The target is an acyl carrier protein from Streptomyces, a member of the family that holds growing acyl chains during fatty acid and polyketide synthesis. Its site is a hydrophobic patch, formed mostly by helices and bordered by acidic side chains and short loops.

Target sequence: MTNTGAERTVDTVVSVASGICDAELAVDTDLIAFGFDSIEMIQLAGRLSEELGVTCSIEDVFETTSLGELARILEQRIEEIGAR

Starting binder, an 85-residue minibinder: PSEEELKEMLLEIVEELIEEDPGFAEELGKNAEEIVDEAWRKLERFTPSPKEVLAGLIRFWRNSDEPKRHRAIKYFLRTLVLRPQ

Computed backbone of the complex, before any changes:
Amino acid sequence: MTNTGAERTVDTVVSVASGICDAELAVDTDLIAFGFDSIEMIQLAGRLSEELGVTCSIEDVFETTSLGELARILEQRIEEIGAR
Amino acid sequence: PSEEELKEMLLEIVEELIEEDPGFAEELGKNAEEIVDEAWRKLERFTPSPKEVLAGLIRFWRNSDEPKRHRAIKYFLRTLVLRPQ
């Protein structure tokens, strides 16, 4: 009952990013500081679009300094679709 | 936008990056046009959607403050251009 859409989105973002780099990442991970290259960033945006059913682009990846921040942006889009 | 329009927009971005940090071009061993051409070639090779990637990069540039956009775009272009193959 207390597992919110925001919590599921964070879990998805962290899980997908971790799978791309084959490492265990965290909600506070900064992708540039961690060392994601350009292709991994592109892959992340594409996989998140597929997994979450909302647009995620390289713009969104650049906008964030943590996976949690990216998840928050994507959750807002999920909520906007649901509100229609 | 067309491929040519996106590449011209990227060229303006790269010219600004080099103006603020000449070491960026020196590290890559390329001038601005060469950086744009190599970035496009790599995107075509490694993604089915190179225009969408460029469009996203340009949207980010337009909507972001200078420190943030310089950090992200220089890093993205460096890791793309220097990528083997």

Every structure and binding outcome described here is computed, and none has been measured.

The target's patch comprises Ile32, Phe36, Ile39, Met41, Ile42, Ile58 and Phe62, with Asp37, Ser38, Glu59 and Glu63 alongside. The binder meets it mainly with helices 4 and 5. Each design is made from, and compared with, the best binder so far, called the template. Mutations are always in the binder, and the target's residues are identified as such.

When Arg59Gly + Phe76Tyr + Leu80Ile is introduced into the starting template, predicted binding declines sharply. Arg59, on helix 4, forms a salt bridge with target Glu59. On helix 5, Phe76 lies against target Ser38, Ile42, Ile58 and Phe62, and Leu80 also meets that serine. Removing a charge pair or putting a hydroxyl among hydrophobic groups could each be costly, but the variant has no reliable bound structure to show the cause.

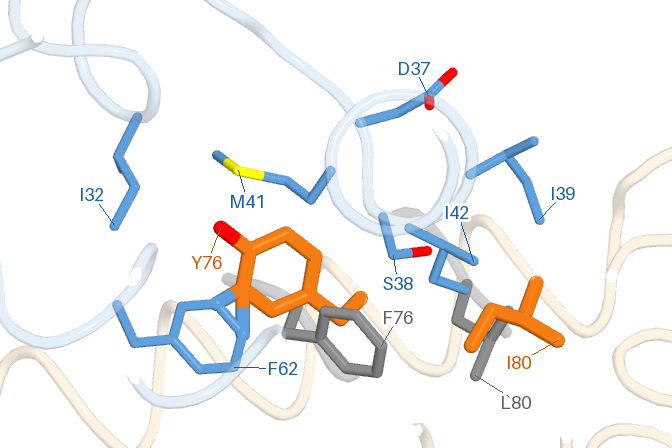
Phe76Tyr and Leu80Ile near target Ser38, Ile39, Ile42 and Phe62, with old side chains in gray, new ones in orange and target residues in blue. Each close-up shows one of several predicted models, with close polar atoms joined by dashes; the text counts only contacts that most of the models share.

Arg71Phe, on helix 5, seems not to matter for predicted binding. The ring keeps the arginine's contact with target Ile32 but gives up its salt bridge to target Asp30. Binder Ser64 and Lys68 also lose polar contacts with target Glu63, and binder Ile73 leaves target Phe62. These interactions appear dispensable, and the template is unchanged.

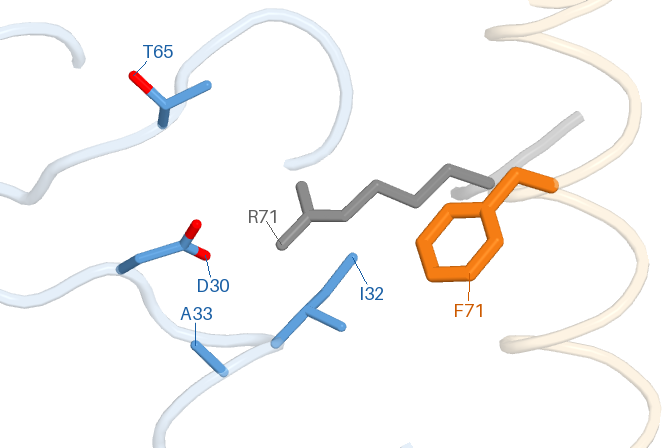
Arg71Phe beside target Asp30 and Ile32.

Phe46Leu + Leu57Arg + Phe76Trp is likely a major setback for modelled binding. In the template, Phe46 on helix 3 covers target Ile39, and Leu57 on helix 4 touches target Phe62. The variant cannot be placed with confidence. A charge beside that aromatic ring and extra bulk at position 76 are both plausible causes.

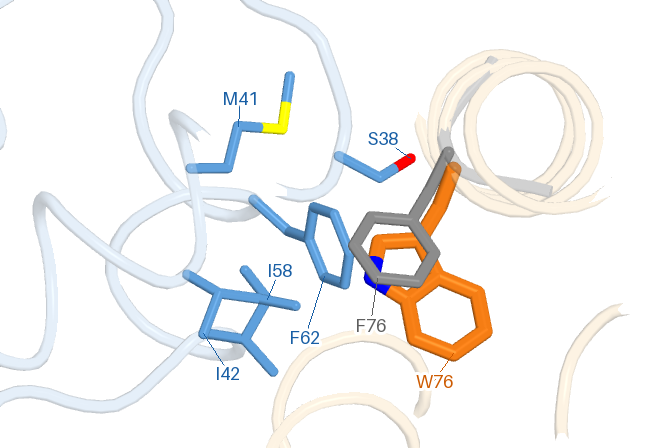
Phe76Trp, laid onto the template's pose, among target Ser38, Met41, Ile42, Ile58 and Phe62.

Leu57Val yields a binder predicted to be tighter, and this becomes the template. Both side chains rest against target Phe62, so the contacts alone do not explain the gain. The shorter, β-branched valine may fit more comfortably between helix 4 and the ring.

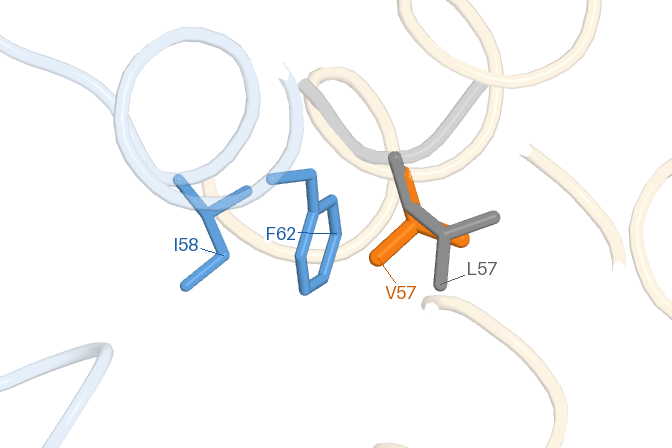
Leu57Val next to target Ile58 and Phe62.

With Phe60Asn + Phe76Leu + Thr79Ser, expected binding falls steeply, and no dependable complex emerges. In the template, Phe60 on helix 4 spans target Glu59, Phe62 and Glu63, while Thr79 on helix 5 touches target Asp37 and hydrogen-bonds to target Ser38. All three replacements are smaller, and losing two rings together probably removes too much packing surface.

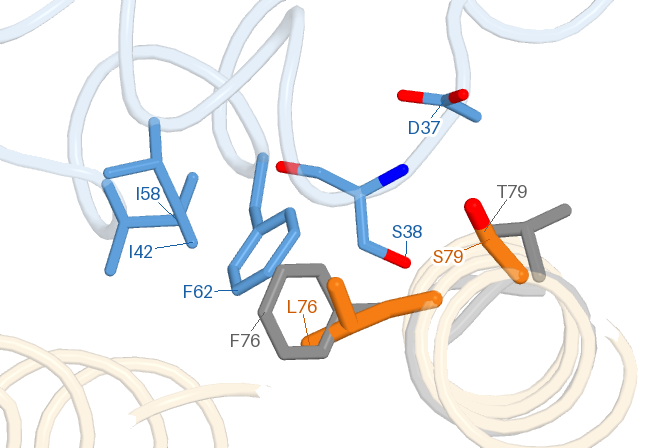
Phe76Leu and Thr79Ser, superimposed on the template's pose, near target Asp37, Ser38, Ile42 and Phe62.

Phe46His + Ala72Thr + Ile73Val seems to help predicted binding, and all three mutations enter the template. His46 keeps the contact with target Ile39. On helix 5, Thr72 still meets target Phe62, whereas Val73 no longer reaches it steadily. Binder Leu80 gains target Ile39, Lys68 loses its salt bridge to target Glu63, and Arg71 releases target Asp30 and Ile32. The helix may settle into a better position, but no single mutation can be credited.

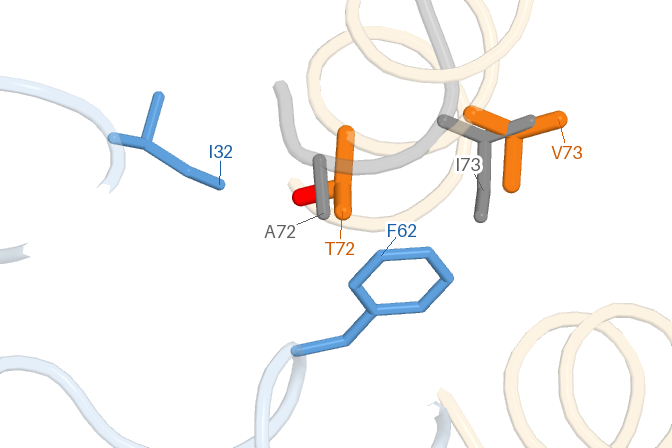
Ala72Thr and Ile73Val with target Ile32 and Phe62.

Gly56Glu + Arg59Val + Lys68Ser is likely a setback in computed affinity. Gly56, on helix 4, only grazes the target, whereas Glu56 lies against target Ser57 and Ile58 and hydrogen-bonds to the latter's backbone. However, Val59 cannot pair with target Glu59, and Ser68, on helix 5, loses the lysine's hydrogen bond to the backbone of target Glu63. Removing two positive charges and adding a negative one probably suits this acidic edge poorly.

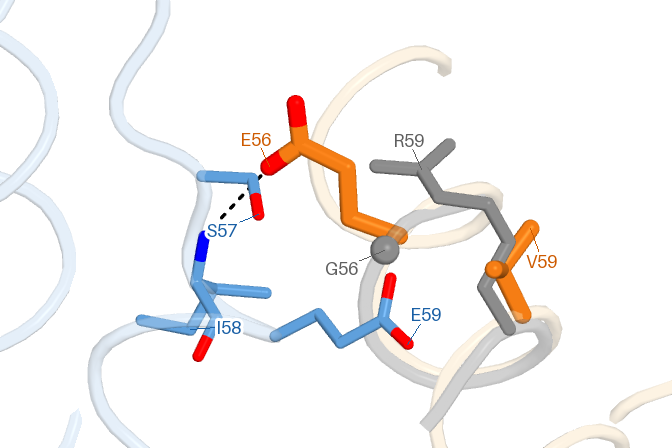
Gly56Glu and Arg59Val facing target Ser57, Ile58 and Glu59.

Val57Phe gives a binder that is expected to be looser. The new ring touches target Phe62 just as valine does, and no contact is lost. Together with the earlier result for leucine, this suggests that the space favors a compact side chain.

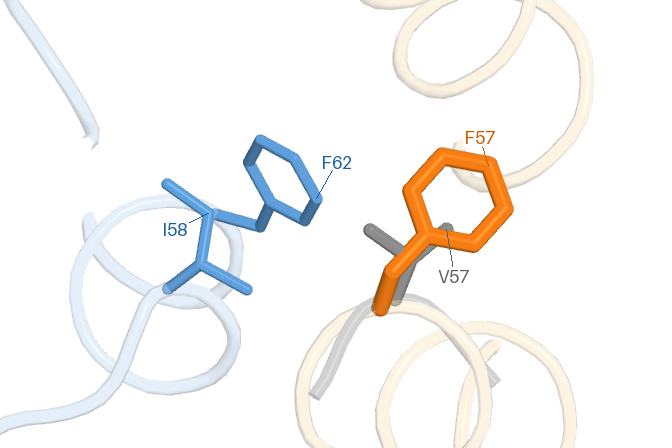
Val57Phe alongside target Ile58 and Phe62.

When Ser64Asn + Lys68Asp + Thr72Trp is introduced, modelled binding declines greatly. Position 64, in the loop between helices 4 and 5, only brushes target Glu63 before and after. Asp68 loses the backbone hydrogen bond to that glutamate and brings a like charge to its neighborhood. Trp72 contacts target Ile32 instead of Phe62, perhaps because it is too large for the threonine's place.

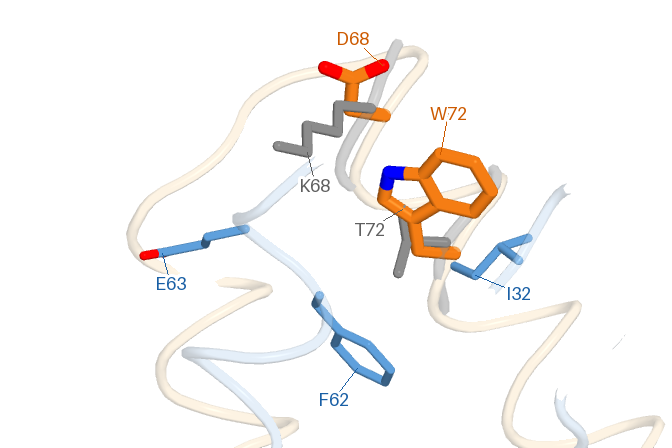
Thr72Trp and Lys68Asp near target Ile32, Phe62 and Glu63.

Phe60Met + Phe76Trp + Thr79Val seems to hurt predicted binding badly, leaving no trustworthy pose. Methionine removes the ring beside target Phe62, valine lacks the hydroxyl that can bond to target Ser38, and tryptophan may crowd the hydrophobic patch. Both designs containing Trp76 fare poorly, although neither tests it alone.

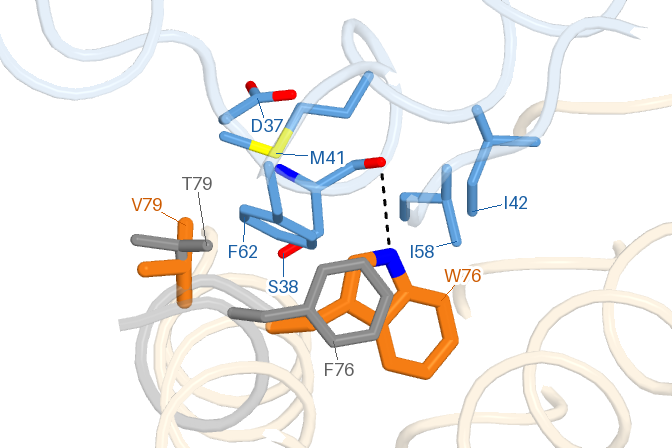
Phe76Trp and Thr79Val by target Asp37, Ser38, Ile42 and Phe62.

Arg59Pro + Ser64Thr + Tyr75Glu is likely a severe setback for predicted affinity. Tyr75, on helix 5, lies against target Ile32, Phe36 and Met41 and hydrogen-bonds to the Phe36 backbone. Glu75 keeps none of this and merely skims target Ser38. Pro59 forfeits the salt bridge and may distort helix 4, while Thr64 makes no lasting contact. Binder Asn63 and Lys68 also lose their hydrogen bonds, to target Glu59 and Glu63 respectively, so both ends of the interface suffer.

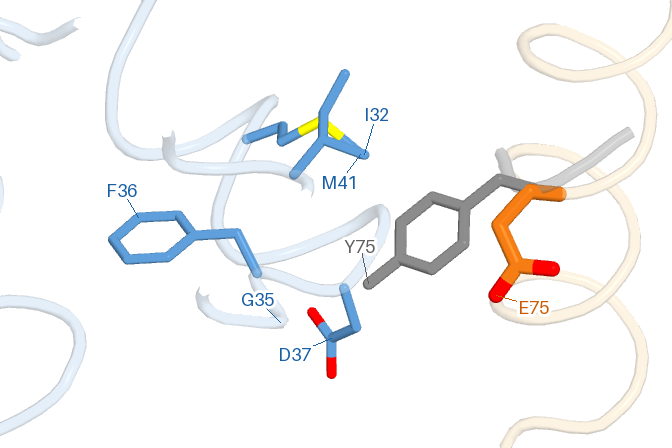
Tyr75Glu with target Ile32, Phe36, Asp37 and Met41.

Val57Ile yields a binder predicted to be about equivalent to the template, so valine stays. Isoleucine retains the contact with target Phe62, and binder Phe76 additionally reaches target Met41. Because isoleucine matches valine, which outperforms its isomer leucine, β-branching may matter more here than size alone.

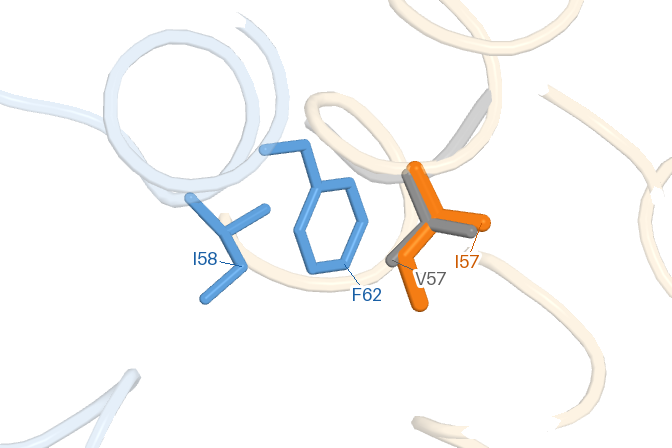
Val57Ile adjacent to target Ile58 and Phe62.

On introducing Leu43Val + Val53Ile + Tyr75Asp, computed binding declines. Position 43, on helix 3, remains at the fringe of target Ile42. Ile53, on helix 4, touches that residue as valine does, and binder Thr47 now joins it. Asp75 loses the tyrosine's packing and hydrogen bond, the likeliest cause of the decline. Binder Lys68 also loses its bond to target Glu63, and Thr79 its contact with target Asp37.

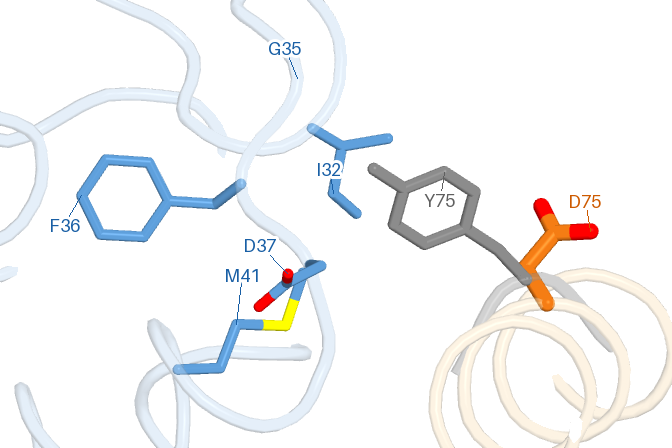
Tyr75Asp near target Ile32, Phe36, Asp37 and Met41.

Phe60Arg appears to hurt binding in the prediction. Arginine still touches target Phe62 and forms a salt bridge with target Glu63, and binder Arg71 regains target Asp30 and Ile32. Yet the packing against the two target glutamates disappears, along with hydrogen bonds from binder Asn63, Lys68 and Phe76. The flat ring probably seats the binder in a way that added salt bridges cannot replace.

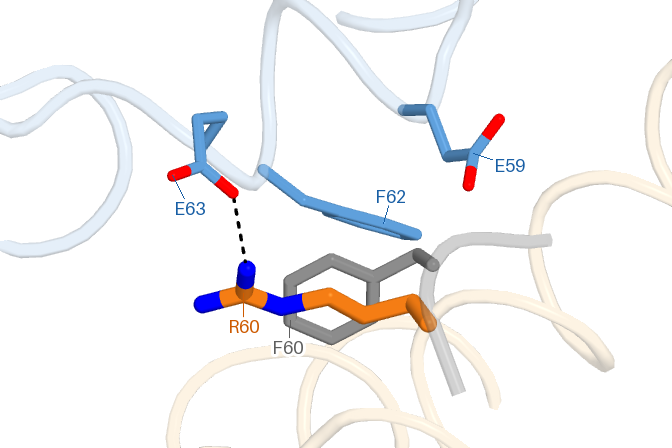
Phe60Arg facing target Glu59, Phe62 and Glu63.

Thr79Arg is likely a wash for modelled binding, and threonine is retained. Arginine keeps the contact with target Asp37 and exchanges the hydrogen bonds to target Ser38 for one to the backbone of target Gly35. Binder Tyr75 loses its packing against target Phe36. This loop evidently accepts more than one polar arrangement.

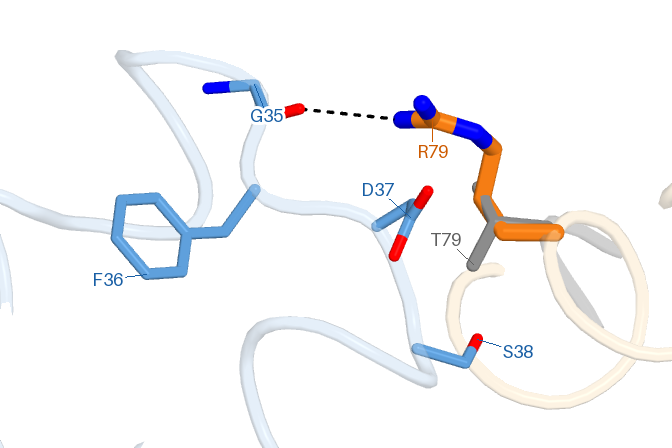
Thr79Arg along target Gly35, Phe36, Asp37 and Ser38.

Gly56Ala + Arg59Leu + Phe60Met produces a binder expected to be much looser. Ala56 hardly reaches target Ile58, Leu59 loses the salt bridge, and Met60 touches target Glu59 and Phe62 but no longer Glu63. Binder Val57 also parts from target Phe62, and Asn63 and Lys68 lose their hydrogen bonds. The combined changes appear to loosen the whole grip of helix 4.

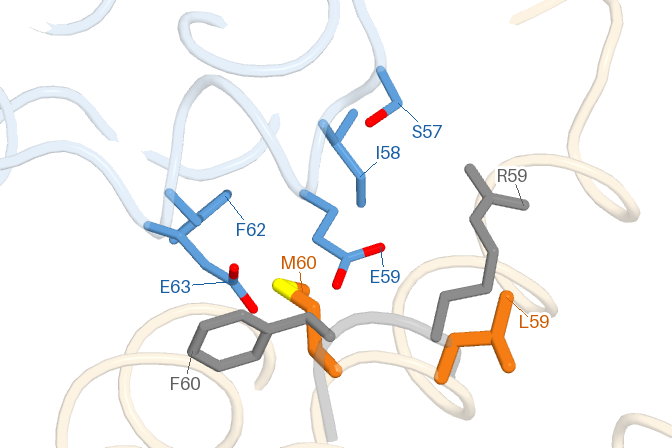
Phe60Met and Arg59Leu opposite target Glu59, Phe62 and Glu63.

When Phe76Thr is introduced, predicted binding drops steeply. Threonine keeps the main-chain hydrogen bond to target Ser38 and still touches target Phe62, but no longer packs against target Ser38, Ile42 or Ile58. Binder Leu80 loses its own main-chain bond to the serine. This single mutation shows that the ring matters, most likely because it fills the center of the patch.

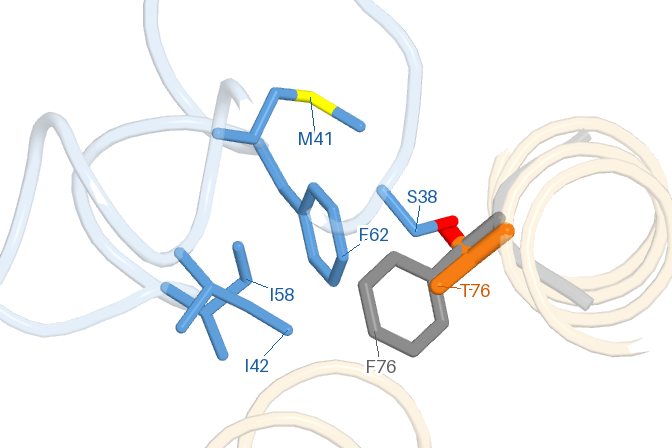
Phe76Thr amid target Ser38, Ile42, Ile58 and Phe62.

Arg83Lys, in the binder's C-terminal loop, seems to make no real difference to computed affinity, and arginine stays. Both residues pair with target Asp37 and lie against target Ile39. A positive charge on a long aliphatic stem appears sufficient.

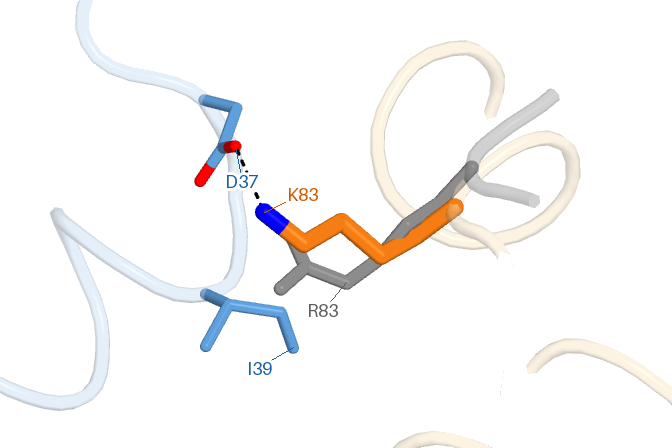
Arg83Lys beside target Asp37 and Ile39.

Asn63Ser, on helix 4, is likely neutral for predicted binding and is not adopted. Asparagine hydrogen-bonds to target Glu59, whereas the shorter serine scarcely reaches that residue or target Glu63. The bond seems to contribute little, perhaps because water competes for it.

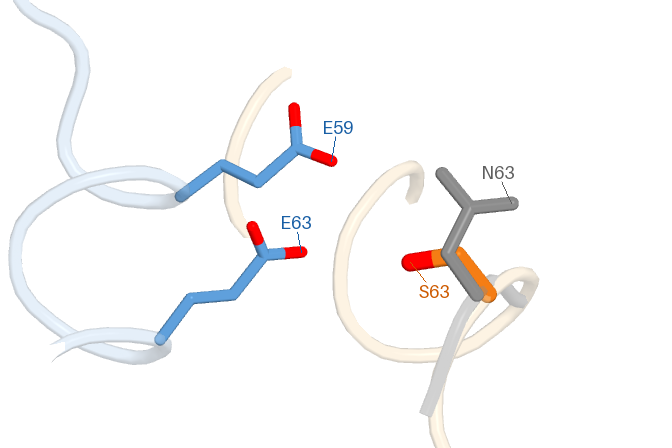
Asn63Ser near target Glu59 and Glu63.

The best design overall carries Phe46His + Leu57Val + Ala72Thr + Ile73Val. It is predicted to bind far better than the starting binder, and its interface is modelled with confidence.

Final binder: PSEEELKEMLLEIVEELIEEDPGFAEELGKNAEEIVDEAWRKLERHTPSPKEVLAGVIRFWRNSDEPKRHRTVKYFLRTLVLRPQ

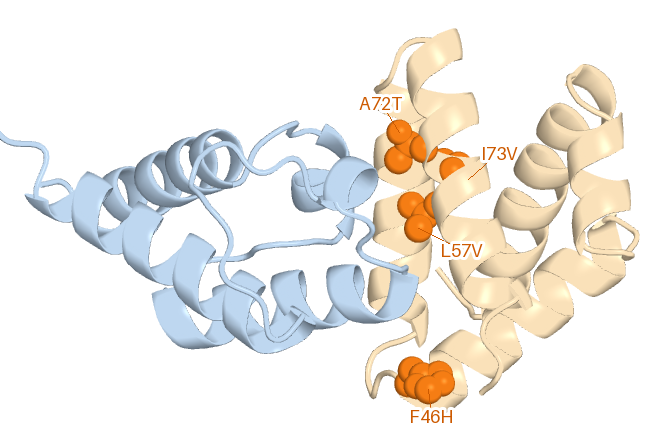
The final complex, with the target in pale blue, the binder in pale orange and the side chains that differ from the start as orange spheres.

For this target, the predictions favor a closely fitted hydrophobic center. Binder position 76 prefers phenylalanine, spanning target Ile42, Ile58 and Phe62, and position 60 prefers another against target Glu59, Phe62 and Glu63. Beside target Phe62, position 57 does best with valine or isoleucine, and position 72 works with a small residue such as threonine. Tyrosine at 75 suits target Ile32, Phe36 and Met41, although it is only ever replaced alongside other mutations. The main chain at 76 and 80 hydrogen-bonds to target Ser38.

Around this center, the predictions favor keeping Arg59 and Lys68 toward the target's glutamates, again on the evidence of combined mutations. Other rim positions are more forgiving: 83 accepts arginine or lysine, 79 threonine or arginine, and 63 asparagine or serine. The computed results argue against shrinking the ring at 76, trading the ring at 60 for a salt bridge, or placing an aromatic residue at 57. Less directly, they also disfavor tryptophan at 72 or 76 and acidic side chains at 68 or 75.